Target, the microcin J25-processing protein McjB C-terminal domain-containing protein from Turicibacter (possibly a single domain): MPKLKVFIRLGLVKQWLLIRVFILSGIYRFKMLYLPFKYLKKQMGVAKSESKKEVPLSYYEEARSIRNIVLLVCKHTPWESKCLVQALLVQHFLKRKGIATTLYLGVNKDKQDHLMAHAWIRCGEMIVTGQYEKDHFIEVAKFSNESLI

Starting nanobody, numbered sequentially along its chain: EVQLVESGGGLVRAGGSLRLSCAASLRIFLDGFNRIGWFRQDPGKEREFVAAILLLNGITSYPDSVKGRFTISKDNARNAVYLQMNNLKPEDTAVYYCAVGNFFFMGEEDYRYWGQGTQVTVSS

Predicted structure:
């Protein structure tokens, strides 16, 4: 089914949500490119803290819904919308629903010994985005917004 | 505001040693997610990655061409990063630059702030 036809059939509430995810992904990309990293870091929450791992089952349903929308939209942006942008988007929309998350930053080295970075985000026991790559990375920082909800 | 000042370059015989210094502003050092890198460039050639250090936890990286000979380290008290270069070879002759990038990199293009460079010349 063509992507435009799928979008048209989603209904007004989901169309608006997709548009908001699209716009915010661009804002986060801009912040990554042009602002000092400390301003993105400030958005991530309280350093060295974690959100609760025991959460209601409804939180997992919300996290899966937001994950699917974020991953769908990020495939179609004209700017790069990879692991950090995806984690920030998930954090934003789950926070608006009163659901706390923990955002993780990790590092590794490629074959040429270049440093590489990854971001993943957790709600309860679920890694909402970034799960596939996280096992290749060593955690070096974490941030939680639990105390801010 | 970001300021980077390299020093310690000069002329040295092959097999000798040299220590380069990159003095950085306090703001760079307070943000532990900054990465300081050393690069080098001969005239007319592409810039080459030499070493990097993540300020948060001191993780370092080096290409094979310098691994075992060069060591990057940080000095938090002086807000400086050093490049100790041992067993220097004529092919190490270049202008050496320090640069600051953030946690997420896509290559040398993601280093946003660069020093002016310091010349290292290794004679035969």
């Amino acid at each position: 089914m063509p992507k435009l036809k799928v979008f048209i059939r989603l209904g007004l509430v989901k169309q608006w949500l997709l548009i908001r995810v699209f716009i915010l992904s661009g804002i986060y990309r801009f912040k990554m490119l042009y602002l000092p990293f400390k301003y993105l870091k400030k958005q991530m929450g309280v350093a060295k803290s974690e959100s609760k791992k025991e959460v209601p089952l409804s939180y997992y349903e919300e996290a899966r819904s937001i994950r699917n929308i974020v991953l769908l939209v990020c495939k179609h942006t004209p700017w790069e919308s990879k692991c950090l942008v995806q984690a920030l988007l998930v954090q934003h929309f789950l926070k608006r629903k009163g659901i706390a998350t923990t955002l993780y930053l990790g590092v590794n080295k490629d074959k040429q010994d270049h440093l590489m970075a990854h971001a993943w985000i957790r709600c309860g026991e679920m890694i909402v985005t970034g799960q596939y790559e996280k096992d290749h990375f060593i955690e070096v920082a974490k941030f939680s917004n639990e105390s801010l909800i | 505001e970001v300021q980077l000042v390299e020093s310690g370059g000069g002329l040295v015989r092959a097999g000798g040693s040299l220590r380069l210094s990159c003095a950085a502003s306090l703001r760079i050092f307070l943000d532990g997610f900054n990465r300081i890198g050393w690069f080098r460039q001969d005239p007319g050639k592409e810039r080459e990655f030499v070493a990097a250090i993540l300020l948060l936890n001191g993780i370092t990286s080096y290409p094979d061409s310098v691994k075992g000979r060069f060591t990057i380290s940080k000095d938090n008290a002086r807000n400086a990063v050093y490049l100790q270069m041992n067993n220097l070879k004529p092919e190490d002759t270049a202008v050496y630059y320090c640069a600051v990038g953030n946690f997420f990199f896509m290559g040398e293009e993601d280093y946003r702030y660069w020093g002016q460079g310091t010349q290292v010349t290794v004679s035969s």

The site combined a largely nonpolar patch, where helix residues M32, L33, F37 and L84 met strand residues L105, V107, A117 and V140, with a more polar stretch from K109 to H114. The nanobody initially set F33 of CDR1 and F103 and F104 of CDR3 against the patch, while T60 and S61 of CDR2 hydrogen-bonded to the polar stretch. All structures and binding effects described here were computed, not measured. Each round mutated the best design so far, called the reference, which was initially the starting nanobody.

## Round 1: A52L and F104Y

This pair was predicted to be severely damaging. Binder A52 in CDR2 had only grazed target L115, whereas F104 had rested against target F37, L84, L105, A117 and A119. The variant had no reliable pose. Extra bulk at 52 or a hydroxyl in nonpolar surroundings at 104 could have been responsible.

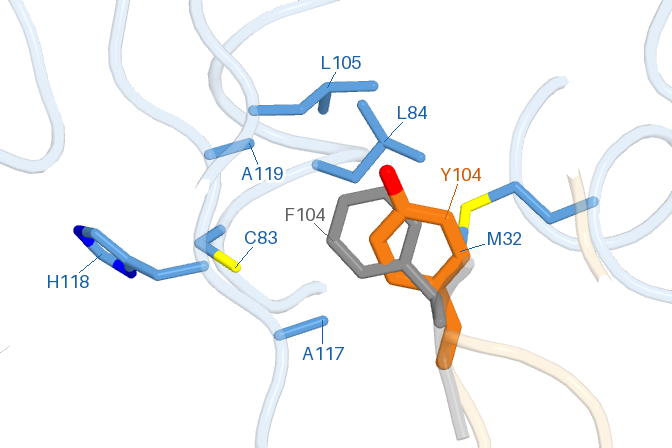
F104Y near target M32, C83, L84, L105 and A117, with the old side chain gray, the new one orange and target residues blue. Here and below, any dashes link polar atoms that lie close in one sampled model; a bond that most other predictions lack is treated as absent in the text.

## Round 2: L56W and S61L

Together, these CDR2 mutations were predicted to be highly damaging. Binder L56 had leaned on target V140, and S61 had touched target K109 and L115 while hydrogen-bonding to the D113 backbone. Both replacements were larger, and leucine lacked serine's hydroxyl, but without a dependable pose neither could be singled out.

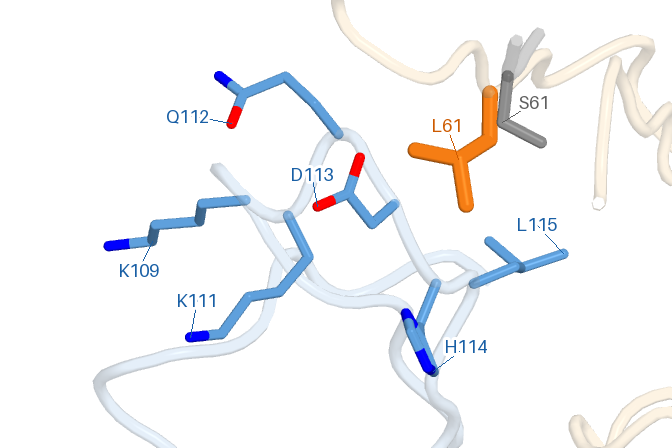
S61L beside target K109, D113, H114 and L115.

## Round 3: L54Q and F105K

The prediction for this pair was also severely damaging. Binder L54 in CDR2 had just brushed target V107, and F105 in CDR3 had made no lasting contact. The variant could not be placed with confidence, and such sparse starting contacts did not explain why.

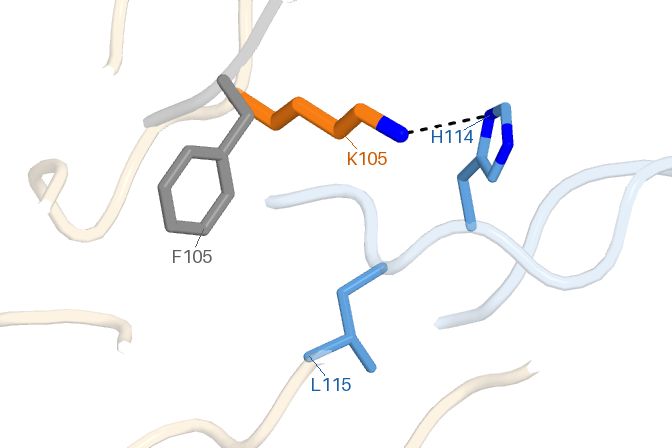
Binder mutation F105K with target H114 and L115.

## Round 4: F104T

F104T was predicted to be tolerated, leaving the reference unchanged. Threonine kept the contact with target F37 but lost those with L84, L105, A117 and A119. An aromatic ring was apparently dispensable here, although the contacts did not show why losing so much packing made so little difference.

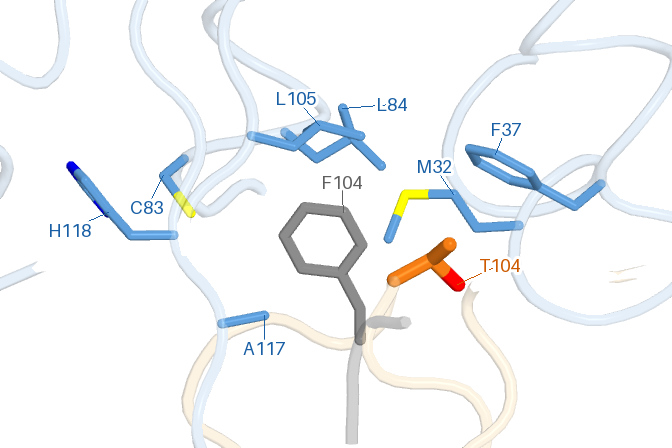
F104T among target F37, L84, L105 and A117.

## Round 5: D31V and F103Q

These mutations were predicted to be damaging. Binder D31 in CDR1 had lightly touched target F37 and K38, while F103 had lain across target L105, G106, V107, A117 and V140. No trustworthy pose emerged. Glutamine was plausibly a poor match for that nonpolar surface, but removing an acid near a target lysine may also have mattered.

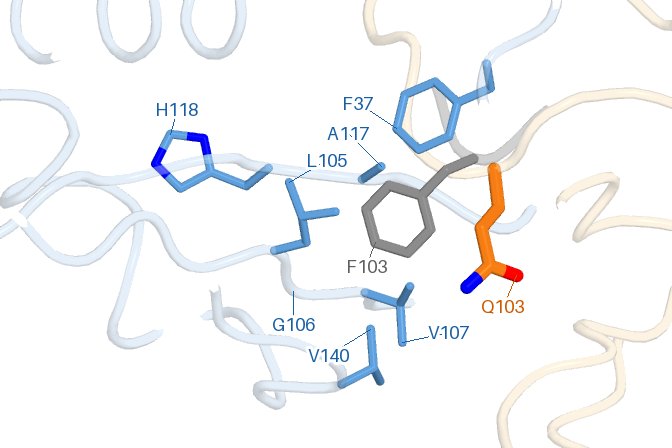
F103Q, laid onto the earlier design's pose, with target L105, V107, A117 and V140.

## Round 6: S61V and M106E

The combination was predicted to be strongly damaging. Valine replaced the binder serine that bonded to the target D113 backbone, and glutamate added charge at a CDR3 position with no persistent contact. The complex could not be modelled confidently, and the two effects remained entangled.

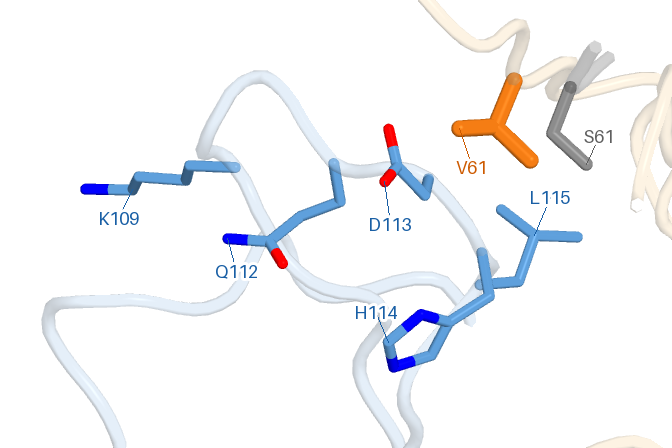
S61V near target K109, D113 and L115.

## Round 7: S61G

On its own, S61G was predicted to be damaging. Glycine removed the side chain that had sat against target K109 and L115, next to the D113 backbone, and no reliable pose remained. Crowding could not explain this result, which suggested that serine contributed through its hydrogen bond, its packing or its lower backbone flexibility.

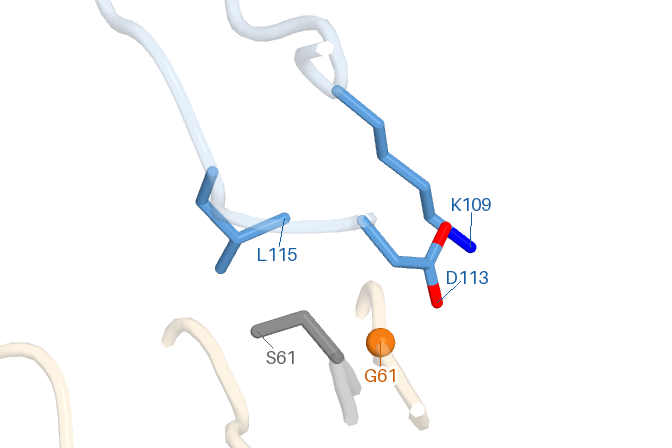
S61G with target K109, D113 and L115.

## Round 8: L56Y and S61I

Severely damaging was the predicted verdict on this pair. It put an aromatic ring where the binder had met target V140 and a branched hydrocarbon where it had bonded to target D113. The pose was again uncertain. The result fitted a preference for serine at 61, though tyrosine may have shared the blame.

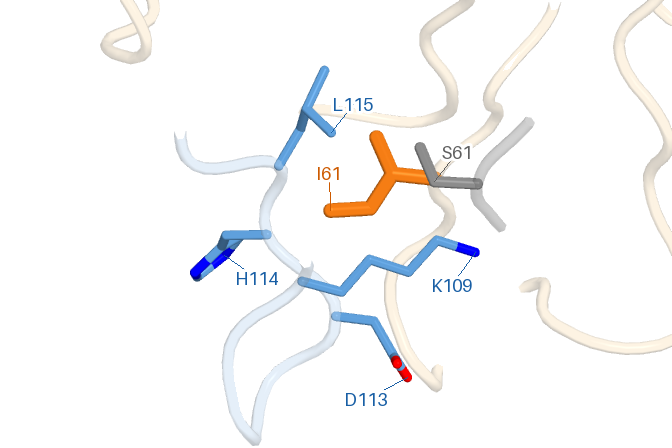
S61I next to target K109, D113, H114 and L115.

## Round 9: L56I

L56I was predicted to be advantageous and became the reference. Isoleucine packed against target V140, as leucine had, but its neighbours gained contacts: binder L54 with target V107, N57 with V140 and I59 with K109. Binder framework residue F49 lost touch with target H114. Branching closer to the backbone may have seated CDR2 better against the target's strands.

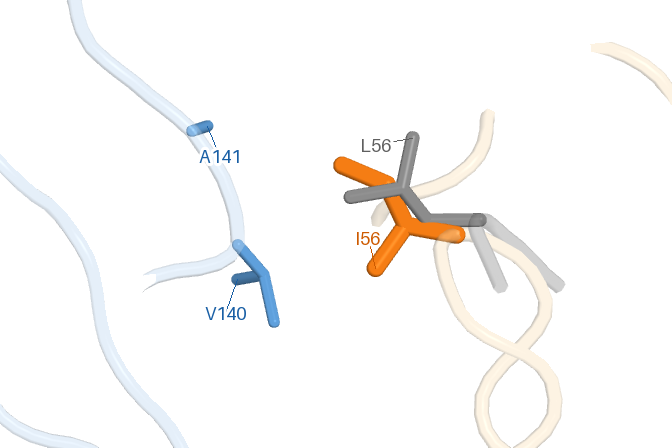
L56I beside target V140 and A141.

## Round 10: F33L and F104L

Changing both rings to leucine was predicted to be damaging. Binder F33 had spanned target F37, K41, L105, A141 and F143, but leucine reached only F37. At 104, leucine kept target L84 and L105 and exchanged F37 for A117.

Elsewhere, binder I59 lost target K109 and L115, Y62 lost a backbone hydrogen bond to target D113, and binder D64 approached that like-charged residue. New contacts from binder F49 and S61 evidently did not compensate. Reduced coverage at 33 was a plausible cause, but it was not tested alone.

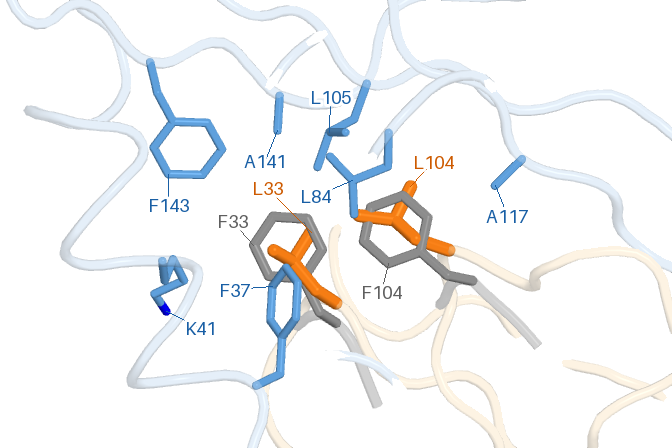
F104L and F33L against target F37, K41, L84, L105, A141 and F143.

## Round 11: S61M and F105Y

These two mutations were predicted to be heavily damaging, and no credible pose was found. In the reference, binder S61 had bonded to the target D113 backbone and touched L115, while F105 now rested on target M32 and L33. Methionine removed a hydroxyl from a polar setting and tyrosine added one to a nonpolar setting, so either could have been at fault.

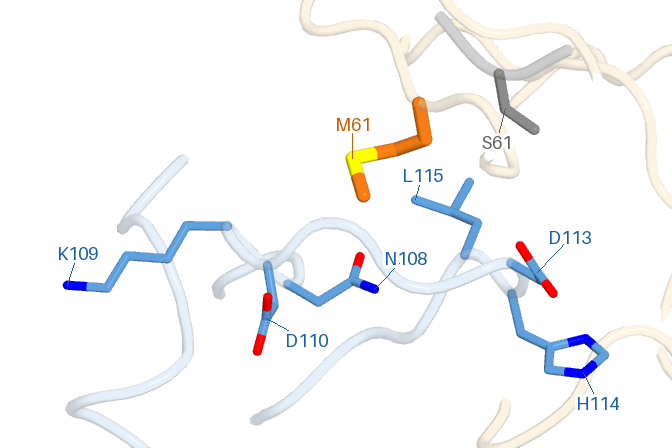
S61M near target K109, D113, H114 and L115.

## Round 12: R27N and F103Y

The pair was predicted to be damaging. Binder position 27 in CDR1 made no stable contact before or after. Y103 retained phenylalanine's packing on target L105, V107, A117 and V140, added G106, and hydrogen-bonded to the G106 and H118 backbones. Binder F49 also regained target H114. These gains did not explain the outcome; the cost of stripping water from the hydroxyl, or an indirect effect of R27N, may have outweighed them.

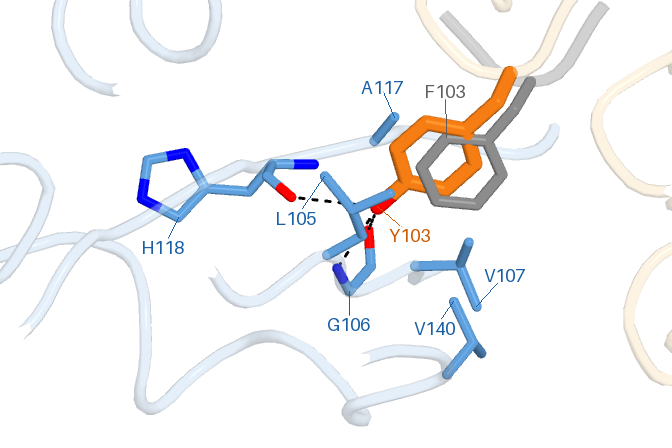
F103Y with target L105, G106, V107, A117, H118 and V140.

## Round 13: F104G

F104G was predicted to be damaging. The binder's packing against target F37, L84 and L105 gave way to a faint touch on A117, and the pose shifted. Binder I56 and N57 left target V140 and I59 left K109, while F49 settled against target D113 and H114, and S61 against K109. Since threonine had been tolerated in the starting design, this position seemed to need some side chain, perhaps to steady CDR3.

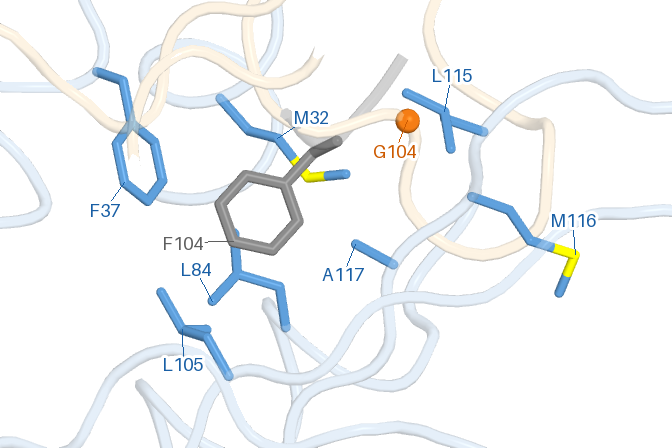
F104G among target F37, L84, L105 and A117.

## Round 14: L30D and N102E

This pair was predicted to be advantageous, and both mutations entered the reference. Binder position 30 in CDR1 stayed out of regular contact. In CDR3, N102 had only skimmed target M32, whereas glutamate packed on target P36 and F37 and hydrogen-bonded to the F37 backbone. Its longer reach may have helped, as may replacing a leucine that was doing no work at the interface.

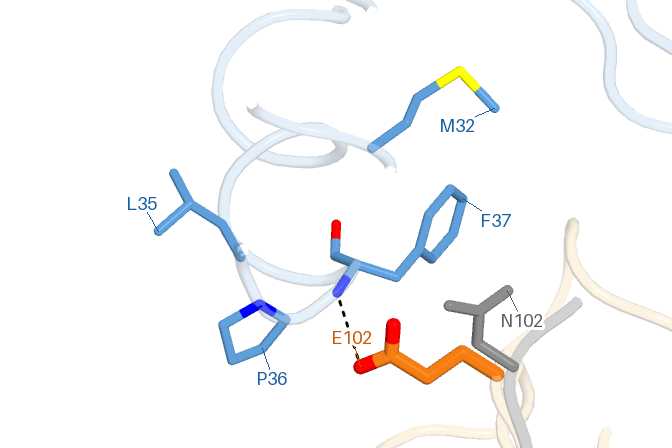
N102E near target M32, L35, P36 and F37.

## Round 15: I56L

Restoring leucine was predicted to be damaging. Both binder side chains touched target V140, so the contacts alone did not distinguish them. Isoleucine had now been favored in two backgrounds, pointing to side-chain shape rather than size.

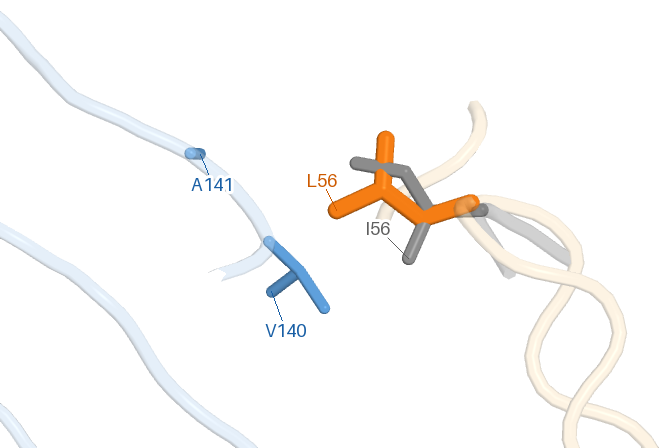
I56L beside target V140 and A141.

## Round 16: E102P

Proline at 102 was predicted to be tolerated, and the reference kept glutamate. The contacts with target P36 and F37 vanished, including the hydrogen bond, while binder L54 gained target L115 and F105 gained target R29. Either these gains compensated or glutamate's contacts mattered little, which cautioned against crediting N102E alone for round 14.

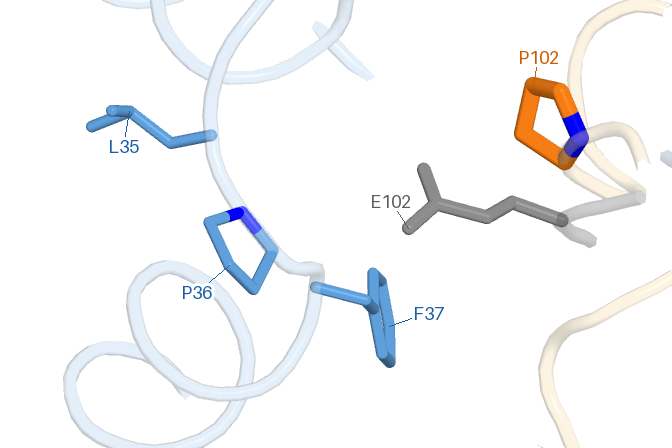
E102P with target L35, P36 and F37.

## Round 17: F104Y

Tested alone, F104Y was predicted to be severely damaging. Phenylalanine had touched target F37, L84, L105, A117, H118 and A119. Tyrosine kept only L84 and A117 and picked up M32 and C83, while binder I59 lost target N108. Threonine's hydroxyl had been tolerated, so the likely problem was a polar group at the tip of a long, rigid side chain, where the pocket offered little room and no apparent bonding partner.

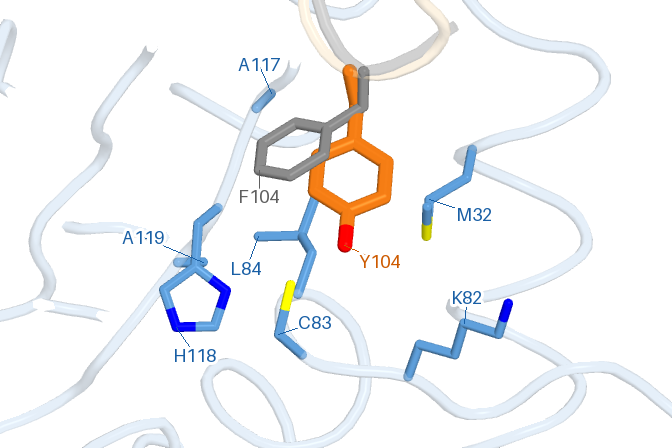
F104Y among target M32, C83, L84, A117 and H118.

## Round 18: I59L and F105L

These mutations were predicted to be advantageous, and both were kept. In CDR2, L59 retained target N108, K109 and L115 and added V107. Binder L105 covered target M32 and L33, as phenylalanine had. Binder L54 also gained target L115, and F104 exchanged target F37 for C83. Both substitutions preserved nonpolar character and may have refined the fit, but their contributions could not be separated.

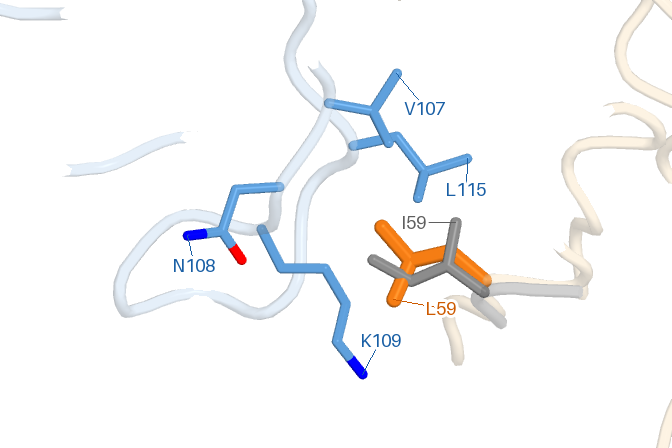
I59L against target V107, N108, K109 and L115.

## The resulting design

The best design carried L30D, L56I, I59L, N102E and F105L. It had a confidently modelled interface and was predicted to bind far better than the starting nanobody.

Final sequence: EVQLVESGGGLVRAGGSLRLSCAASLRIFDDGFNRIGWFRQDPGKEREFVAAILLINGLTSYPDSVKGRFTISKDNARNAVYLQMNNLKPEDTAVYYCAVGEFFLMGEEDYRYWGQGTQVTVSS

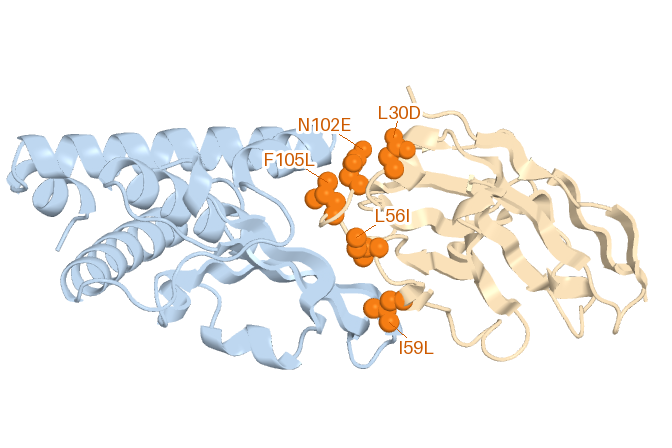
The whole final complex, with the target pale blue, the binder pale orange and side chains that differ from the start as orange spheres.

## What the target wanted

The predictions favored nonpolar coverage of the target's helices and strands. Binder F33 covered target F37, K41, L105 and A141, and F103 met F37, L105 and V107; both rings were replaced only in pairs, always unfavorably. Binder F104 occupied the pocket around target C83, L84 and A117, where threonine was also tolerated. Leucine at binder 105 suited target M32 and L33, and binder M106 lay along target L115 to A117.

In CDR2, the models favored aliphatic side chains: isoleucine at 56 against target V140, and leucines at 54 and 59 against target V107 and L115. Serine at 61 was preferred in every comparison, and it joined binder Y62 and K67 in engaging target D113, while T60 bonded through its backbone to target K109. At the helical edge, binder D31 formed a salt bridge with target K41, and R112 bonded to the target M32 and L33 backbones. Binder position 102 accepted glutamate or proline.

The clearest changes to avoid, by prediction, were tyrosine or glycine at binder 104, glycine at 61 and leucine at 56. Larger nonpolar residues at 61, aromatics at 56 and polar groups at 103 or 105 were also disfavored, though only in combination with other mutations.